# An antibody Fv against Nitratireductor dihydrodipicolinate reductase

This site on dihydrodipicolinate reductase from Nitratireductor sp. asks a binder to handle mixed chemistry. Short strands and a glycine-rich loop offer backbone groups for hydrogen bonding, while charged and polar side chains lie among aromatic and aliphatic ones.

Target sequence: MWIIRVLTFWLLGTSSLMAAALSEPEMRTVLSGNSIISPDFGCVYYDPSGKSVSVIRSGEKFDGRWIIKDGLYYSNGQCGLTGCTLDGEWPSFTFNRTDGGYTQPVIVIKGNYCEKDGIVS

Starting Fv: VH: EVKLEESGGGLVQPGGSMKLSCVASRFPFKYNAMNWVRQSPEKGLEWVAQINSEANGYATHYAESVKGRFTISRDDSKSSVYLQMNNLRAEDTGIYYCTGLPFDNWGQGTLVTVSA VL: DIVMTQAAPSVPVTPGESVSISCRSSKSPLNKHGVTLLYWFLQRPGQSPQLLIYRVSERYSGVPDRFSGSGSGTAFTLRISRVEAEDVGVYYCMQILQSPYTFGAGTKLELK

A model of the two together, with the target as the first chain:
């Protein structure tokens, strides 16, 4: 269901470029301490320290890093080489890599949604 | 890890046609632009064509040398990108690589030979 | 179109020595976000090109620190310190600012 809603959002022409790229402070507000979910990779939590935790659907976890530098988001993934802008409005955003070749819709959820059951962690 | 596998190359006569395929795995294919790059002794590495993602309207771009003769396409359900090559010329001879942006992942290439 | 020029078609080097490979672009590959989209590739004999350096000076994962990139504007340099036998191949610079994406003609590194 979540996958279908994200794809439908893009398919229904939210291609309107009305959504401006977030400023560096706006991007920090959206990401730092929060999580993203996407149909194609599961969940990522952005610790304010610059660490990230990715959780795939199986529950397997992977550690990473993220930074925002000069208004661009960088990570270990697709935004690692040329950086990405973050475009959109809460809770629906899109990472756009600055080479024009990568566009990834995400939904942002407050807090560490990837480990929200915290009881066993 | 990321794996790009080209196929469909071979020997073809001038004026002939050929279709190349590339299958991607462990790659966010649906959200990424895909490219064909060719290599020959005379011209070295030459970018040939790009097709962007659905989110970017499947926009296509071509090198001037192939416009009107080559068509790039993709099938996101199969994680595949294609290059239809028509009216082939000797100068189209080379190894054809499949790659995504930003060119950090390359296939092993498929050889296309255009010879009488 | 952005023309990428590598003036030297080959550079002979003695193992253990250092070498520099130059690249010039007809236009700065600096994008509107302040990112310079200048890349360096190595193609070893019989292999596909592999990324060495991105954004002028950043080493790609797994690339030894004896490889370094520098430059600004339209002039760029790849430096290889303490050259080893595995460094033999052709080095290409590339811009990905805009289509058509363009490569230099390559510089072949040869051991004496």
């Amino acid at each position: 269901m979540w996958i279908i809603r994200v794809l439908t959002f893009w398919l229904l022409g939210t291609s309107s470029l009305m959504a401006a790229a977030l400023s560096e402070p706006e991007m920090r507000t959206v990401l730092s301490g929060n999580s993203i979910i996407s149909p194609d990779f599961g969940c990522v939590y952005y610790d304010p320290s610059g660490k990230s935790v990715s959780v795939i659907r199986s529950g397997e976890k992977f550690d990473g890093r993220w930074i925002i530098k000069d208004g661009l988001y960088y990570s270990n993934g697709q935004c690692g080489l040329t950086g990405c802008t973050l475009d959109g409005e809460w809770p629906s955003f899109t990472f756009n890599r600055t080479d024009g070749g990568y566009t990834q819709p995400v939904i942002v959820i407050k807090g560490n949604y990837c480990e929200k059951d915290g009881i066993v962690s | 890890e990321v794996k790009l596998e080209e196929s469909g190359g071979g020997l073809v006569q001038p004026g002939g046609s050929m279709k190349l395929s590339c299958v991607a795995s462990r790659f966010p294919f649906k959200y990424n632009a895909m490219n064909w790059v060719r290599q020959s002794p005379e011209k070295g590495l030459e970018w040939v064509a790009q097709i962007n993602s659905e989110a970017n309207g499947y926009a296509t771009h071509y090198a001037e040398s192939v416009k009107g003769r080559f068509t790039i396409s993709r099938d996101d359900s199969k994680s595949s990108v294609y290059l239809q090559m028509n009216n082939l010329r000797a100068e189209d001879t080379g190894i054809y690589y499949c790659t995504g942006l930003p060119f950090d992942n390359w296939g092993q290439g498929t050889l296309v030979t255009v010879s009488a | 179109d952005i023309v990428m020029t590598q003036a030297a078609p080959s550079v002979p080097v003695t193992p253990g020595e250092s070498v520099s490979i130059s690249c010039r672009s007809s236009k700065s590959p600096l994008n509107k976000h302040g990112v310079t989209l200048l890349y360096w590739f190595l193609q070893r004999p019989g292999q596909s090109p592999q990324l060495l350096i991105y954004r002028v000076s950043e080493r790609y994962s797994g690339v030894p620190d004896r490889f370094s990139g520098s430059g600004s504007g339209t002039a760029f340099t790849l430096r290889i310190s303490r050259v080893e036998a595995e460094d033999v191949g052709v080095y290409y610079c590339m811009q990905i600012l805009q289509s058509p994406y363009t490569f230099g003609a390559g510089t072949k590194l040869e051991l004496k």

All structures here, and every gain, loss or tie, come from computation rather than measurement. HC and LC mark the binder's heavy and light chains, each numbered sequentially. Residues without a chain label belong to the target.

At the start, HC CDR1 lies along Gly101 to Pro105, HC CDR3 meets Arg97 and Asp99, and both chains surround Leu81. Each mutant is made from the running best and compared with it.

## The Leu81 patch and its neighbours

The first mutant combines HC Ala55 to Met, LC Arg55 to Val and LC Tyr101 to Lys, a change predicted to be neutral for binding. LC Val55 gives up the arginine's hydrogen bonds to Tyr74 and the Leu81 backbone and rests against Thr82. Meanwhile LC Tyr54 gains a bond to the Gly80 backbone, and HC Met55 reaches Pro105 as well as Thr103. LC position 101 stays out of steady contact. Gains and losses may cancel, and the starting design stays.

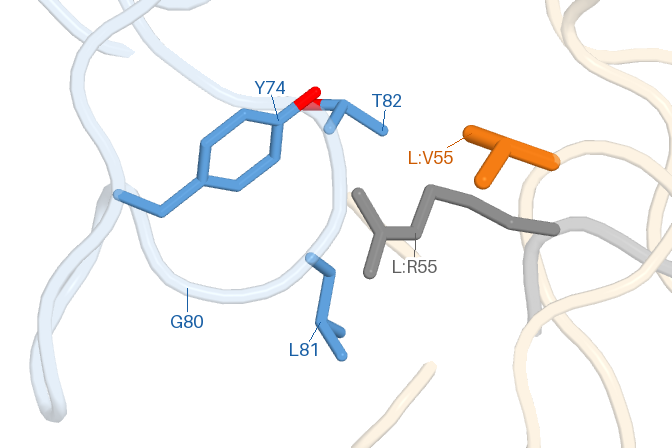
LC Arg55 to Val near Tyr74, Leu81 and Thr82, with the old side chain gray, the new one orange and target residues blue. Throughout, dashed lines are the polar contacts of just the one model drawn; the discussion ignores those that don't recur across predictions.

Together, HC Lys30 to Arg, HC Tyr31 to Trp and HC Pro102 to Ile strongly disfavor predicted binding. The mutant cannot be placed reliably, so only the old contacts offer clues. HC Tyr31 hydrogen-bonds to Asp40 and lies along Tyr102 to Pro105, where an indole may fit poorly. Replacing HC Pro102 could also loosen the loop against Leu81.

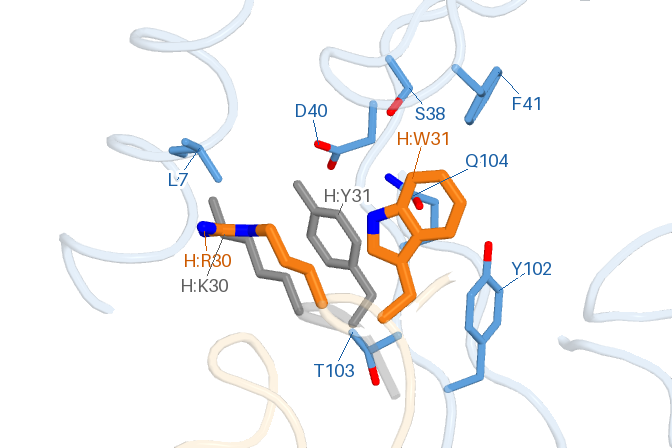
HC Tyr31 to Trp and HC Lys30 to Arg, overlaid on the earlier pose near Asp40 and Tyr102 to Gln104.

With HC Pro102 to Phe, LC His33 to Met and LC Arg55 to Ile, the model expects a much weaker interface and settles on no clear arrangement. The original residues touch Leu81, Thr98 and Tyr74. Since the first mutant does without LC Arg55, suspicion falls more on the other edits, particularly a bulky ring in place of proline.

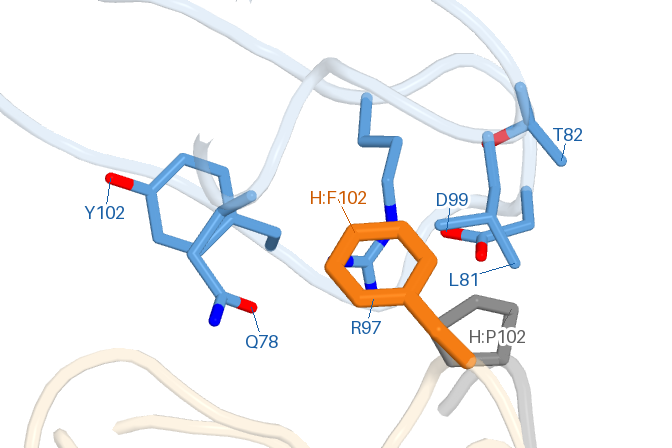
HC Pro102 to Phe, overlaid on the earlier pose near Leu81 and Arg97.

Introduced together, HC Pro28 to Arg, LC Tyr54 to Pro and LC Tyr60 to Thr are a large predicted setback, with no dependable docking. HC Pro28 had rested on Gln78, and both tyrosines on Leu81. Removing two rings plausibly uncovers that leucine, and a framework proline may distort the backbone.

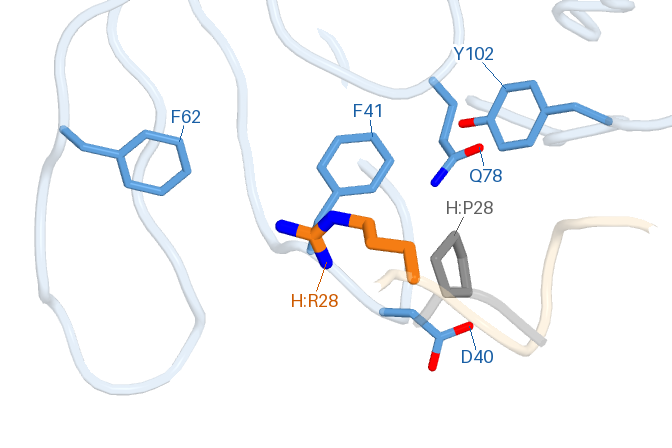
HC Pro28 to Arg near Asp40, Phe41 and Gln78.

## The loop from Arg97 to Gly101

HC Asn32 to Gly, HC Ala55 to Ser, LC His33 to Tyr and LC Tyr101 to Thr jointly disfavor computed binding by a wide margin. Glycine cannot keep HC Asn32's hydrogen bonds to Gln78 and Arg97 or its side-chain contact with Tyr102. That could leave a gap, but the binding geometry is uncertain and no single edit can be blamed.

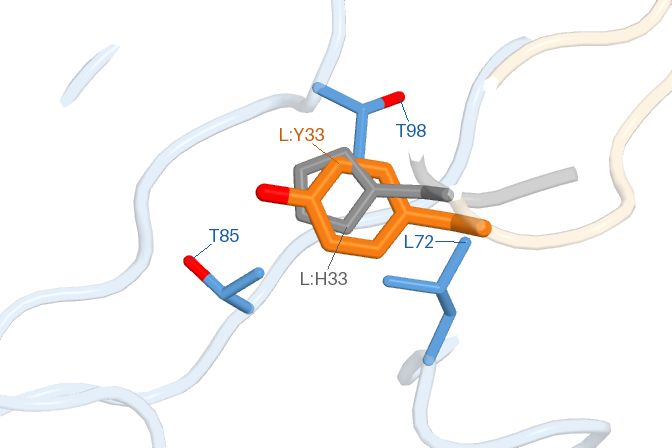
LC His33 to Tyr near Leu72, Thr85 and Thr98.

For HC Pro28 to Met, HC Asn32 to Ser and HC Leu101 to Phe, the model indicates a weaker interface, again without a trustworthy structure. Serine may be too short to do the asparagine's work, and phenylalanine may crowd Asp99 and Gly101, where the leucine sits.

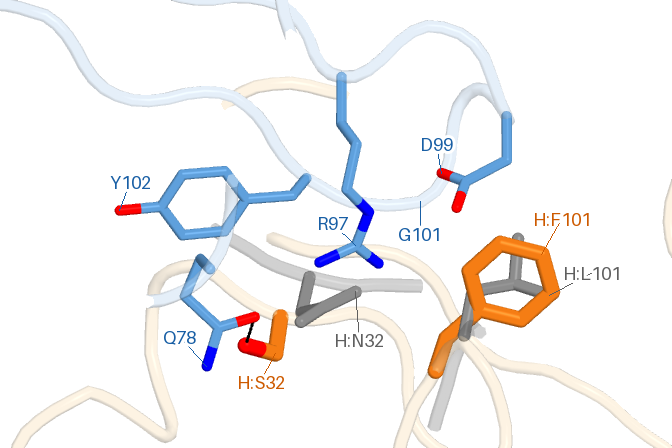
HC Leu101 to Phe and HC Asn32 to Ser near Gln78, Arg97, Asp99 and Tyr102.

The combination of HC Asn32 to Tyr, HC Asp104 to Lys and LC Tyr39 to Gly is a major setback for predicted binding. No convincing complex emerges. Tyrosine may overfill the space beside Tyr102, while the other edits reverse a charge and remove a ring near Leu81.

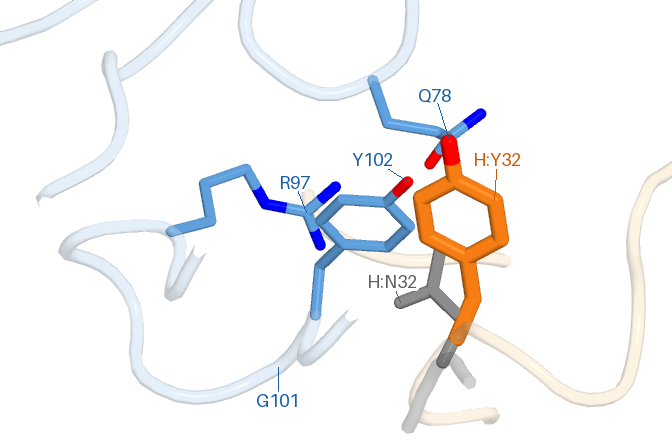
HC Asn32 to Tyr, overlaid on the earlier pose near Gln78, Arg97 and Tyr102.

HC Ala33 to Asn, LC Asn31 to Ser and LC His33 to Trp sharply disfavor modelled binding and leave the placement unresolved. HC Ala33 pairs its backbone with Gly101, while both LC residues lie by Thr98. Tryptophan may be too large there, although the old contacts cannot settle the cause. The starting design remains the running best.

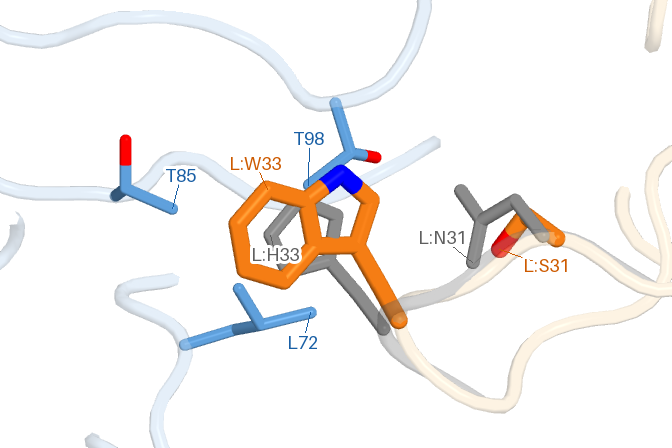
LC His33 to Trp and LC Asn31 to Ser, overlaid on the earlier pose near Thr85 and Thr98.

Given HC Pro28 to Gly, HC Asn32 to Leu, HC Ala33 to Asn and LC Val35 to Ile, the model predicts a stronger interface. HC Leu32 drops the bonds to Gln78 and Arg97 but stays against Tyr102, a suitable partner for a nonpolar side chain. HC Asn33 keeps the backbone pairing with Gly101 and bonds to the Gly100 backbone, taking over from HC Asn52. It is therefore unlikely to explain the previous mutant's result alone.

HC Gly28 loses touch with Gln78, and LC Ile35 only grazes the target. Elsewhere, HC Tyr31 gains a bond to Ser38 and LC Arg55 loses its bond to Tyr74. All four edits carry forward.

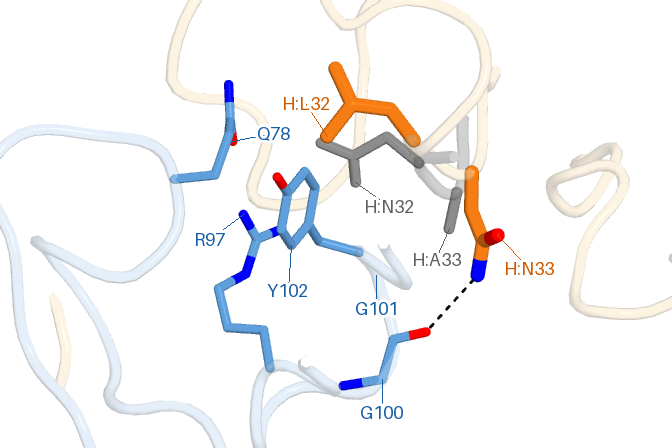
HC Asn32 to Leu and HC Ala33 to Asn near Arg97 and Gly100 to Tyr102.

Introduced into this new running best, HC Leu32 to Asn, HC Asn33 to Ala and LC Ile35 to Val are a predicted setback. The bonds to Gln78 and Arg97 return, but HC position 32 no longer presses on Tyr102, and the Gly100 bond passes back to HC Asn52. HC Gly28 is still present, so it cannot account for the whole earlier gain. The three reverted positions matter as a group, and the reversal is dropped.

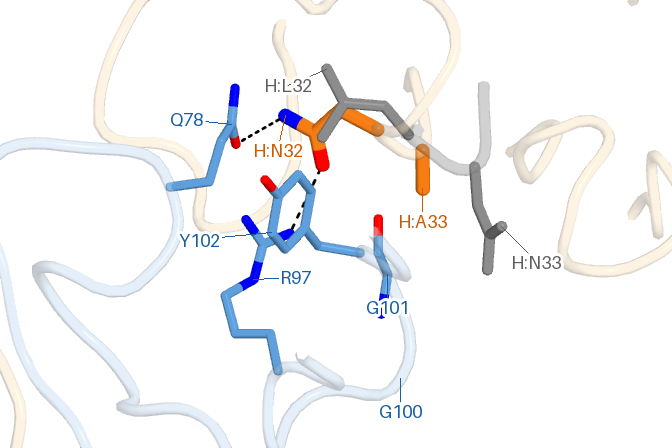
HC Leu32 to Asn and HC Asn33 to Ala near Gln78, Arg97 and Tyr102.

## The Thr103 strand and the interface rim

HC Tyr31 to Lys, HC Leu101 to Thr and LC Arg55 to Lys heavily disfavor predicted binding. HC Lys31 forms a salt bridge with Asp40 but loses the Ser38 bond and the packing against Thr103 and Pro105. HC Thr101 keeps its backbone bond to Arg97 and lets go of Asp99, while LC Lys55 preserves the arginine's contacts. The salt bridge may not repay the cost of confining and desolvating a lysine, though the contacts do not explain so large a drop.

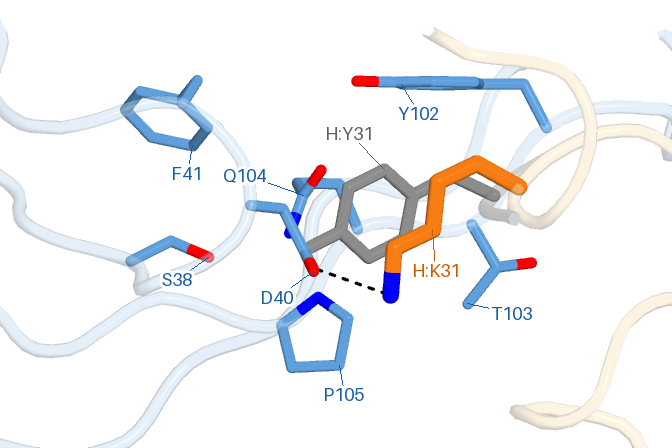
HC Tyr31 to Lys near Ser38, Asp40 and Tyr102 to Pro105.

With HC Tyr31 to Gly, HC Leu101 to Thr and LC Ile96 to Leu, the modelled interface strengthens. HC Gly31 retains only the backbone hydrogen bond with Thr103, and HC Ala55 now reaches Pro105. LC Leu96, like the isoleucine, just brushes Asp99. Contacts are mostly lost, so they do not readily explain the gain; glycine may let the loop settle with less strain. HC Thr101 behaves as before, which points to the lysines in the previous mutant's decline. These three edits are kept.

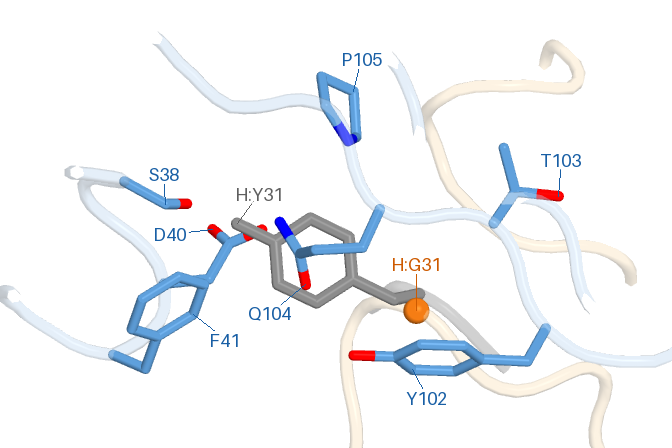
HC Tyr31 to Gly near Asp40 and Tyr102 to Pro105.

Added next, HC Asn56 to Lys, LC His33 to Tyr and LC Pro100 to Val are a predicted improvement. LC Tyr33 spans Thr85 as well as Thr98, its ring suiting their methyl groups. HC Lys56 trades a hydrogen bond with Thr103 for packing, LC Val100 makes no lasting contact, and HC Asp104 leaves Leu81. The wider tyrosine contact is a plausible contributor, although the same edit appeared in a poorly scoring mutant with HC Gly32. This becomes the running best.

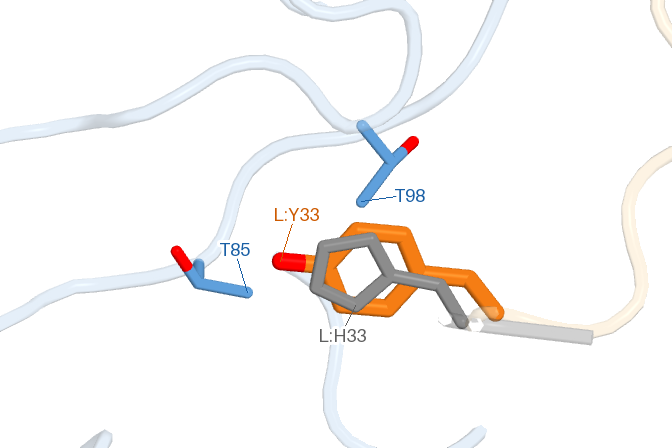
LC His33 to Tyr near Thr85 and Thr98.

HC Gly31 to Phe, HC Asn33 to Tyr and HC Thr101 to Leu greatly disfavor computed binding, and no reliable complex is found. Earlier designs accommodate both an aromatic at HC position 31 and HC Leu101. That makes HC Tyr33 the main suspect, as its ring would replace the Gly100 bond and could crowd Gly101.

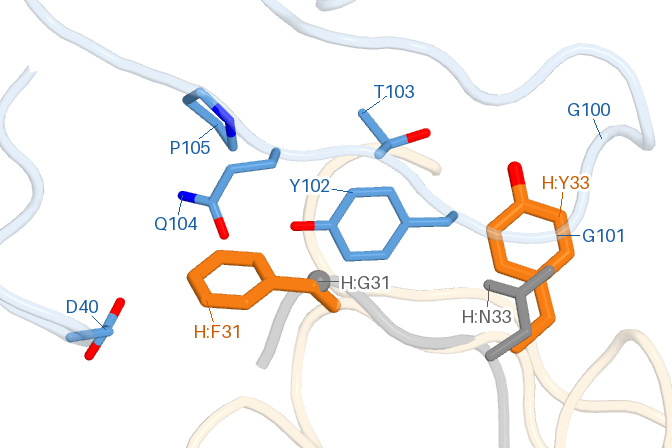
HC Gly31 to Phe and HC Asn33 to Tyr near Gly100 to Pro105.

For HC Gly28 to Asp, HC Phe29 to Glu, HC Gly31 to Tyr and LC Arg55 to Gly, the model leaves the interface about as strong as before. HC Asp28 bonds to Gln78 in place of the backbone bond that glycine by now makes with Asp40. HC Tyr31 recovers its former contacts, HC Glu29 has no steady partner, and LC Gly55 gives up Leu81 and Thr82. The changes may offset one another, and none is carried forward.

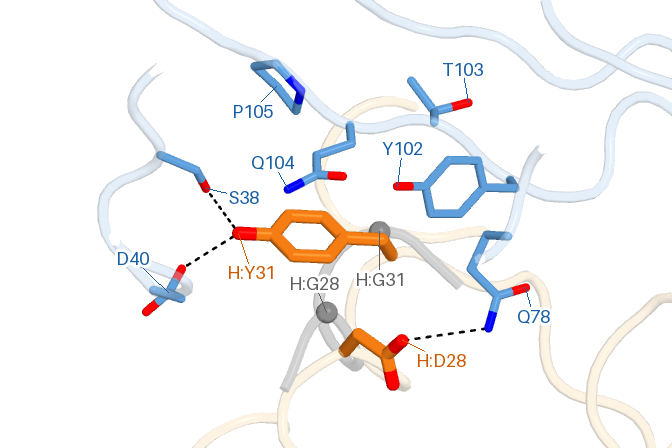
HC Gly31 to Tyr and HC Gly28 to Asp near Ser38, Asp40, Gln78 and Thr103.

## The assembled interface

The overall best is the mutant that adds HC Lys56, LC Tyr33 and LC Val100. It inherits HC Gly28, Gly31, Leu32, Asn33 and Thr101, along with LC Ile35 and Leu96. Its interface is modelled with confidence, and its predicted binding is far better than the starting design's.

Final Fv: VH: EVKLEESGGGLVQPGGSMKLSCVASRFGFKGLNMNWVRQSPEKGLEWVAQINSEAKGYATHYAESVKGRFTISRDDSKSSVYLQMNNLRAEDTGIYYCTGTPFDNWGQGTLVTVSA VL: DIVMTQAAPSVPVTPGESVSISCRSSKSPLNKYGITLLYWFLQRPGQSPQLLIYRVSERYSGVPDRFSGSGSGTAFTLRISRVEAEDVGVYYCMQLLQSVYTFGAGTKLELK

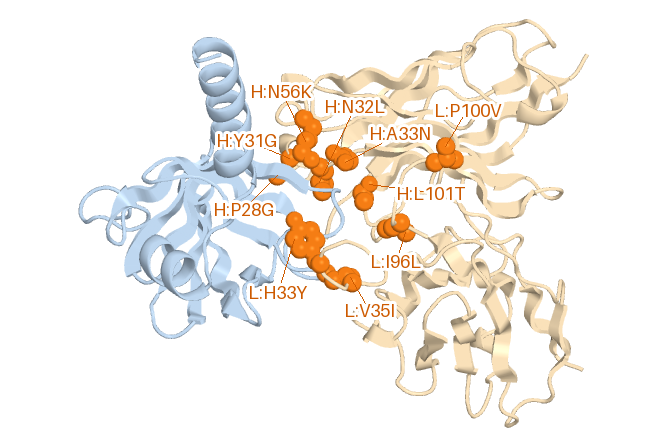
The final complex, with the target pale blue, the binder pale orange and side chains that differ from the start as orange spheres.

The predictions favor a binder anchored by main-chain hydrogen bonds: HC Gly28 to Asp40, HC Gly31 to Thr103, HC Asn33 to Gly101 and HC Thr101 to Arg97. HC position 32 suits a medium nonpolar side chain against Tyr102, and HC position 33 a compact polar one that reaches Gly100. HC position 31 can be glycine or tyrosine. Around this core, the favored designs place rings on hydrophobic surface: HC Phe27 on Phe41 and Ile56, LC Tyr33 across Thr85 and Thr98, and LC Tyr54 and Tyr60 on Leu81. LC position 55 appears more negotiable.

The predictions discourage aromatics at HC positions 32, 33 and 101, very small residues at HC position 32, lysine at HC position 31, replacing HC Pro102, and stripping the tyrosines from Leu81. Each of these was tried alongside other edits, so the cautions apply most firmly to those combinations.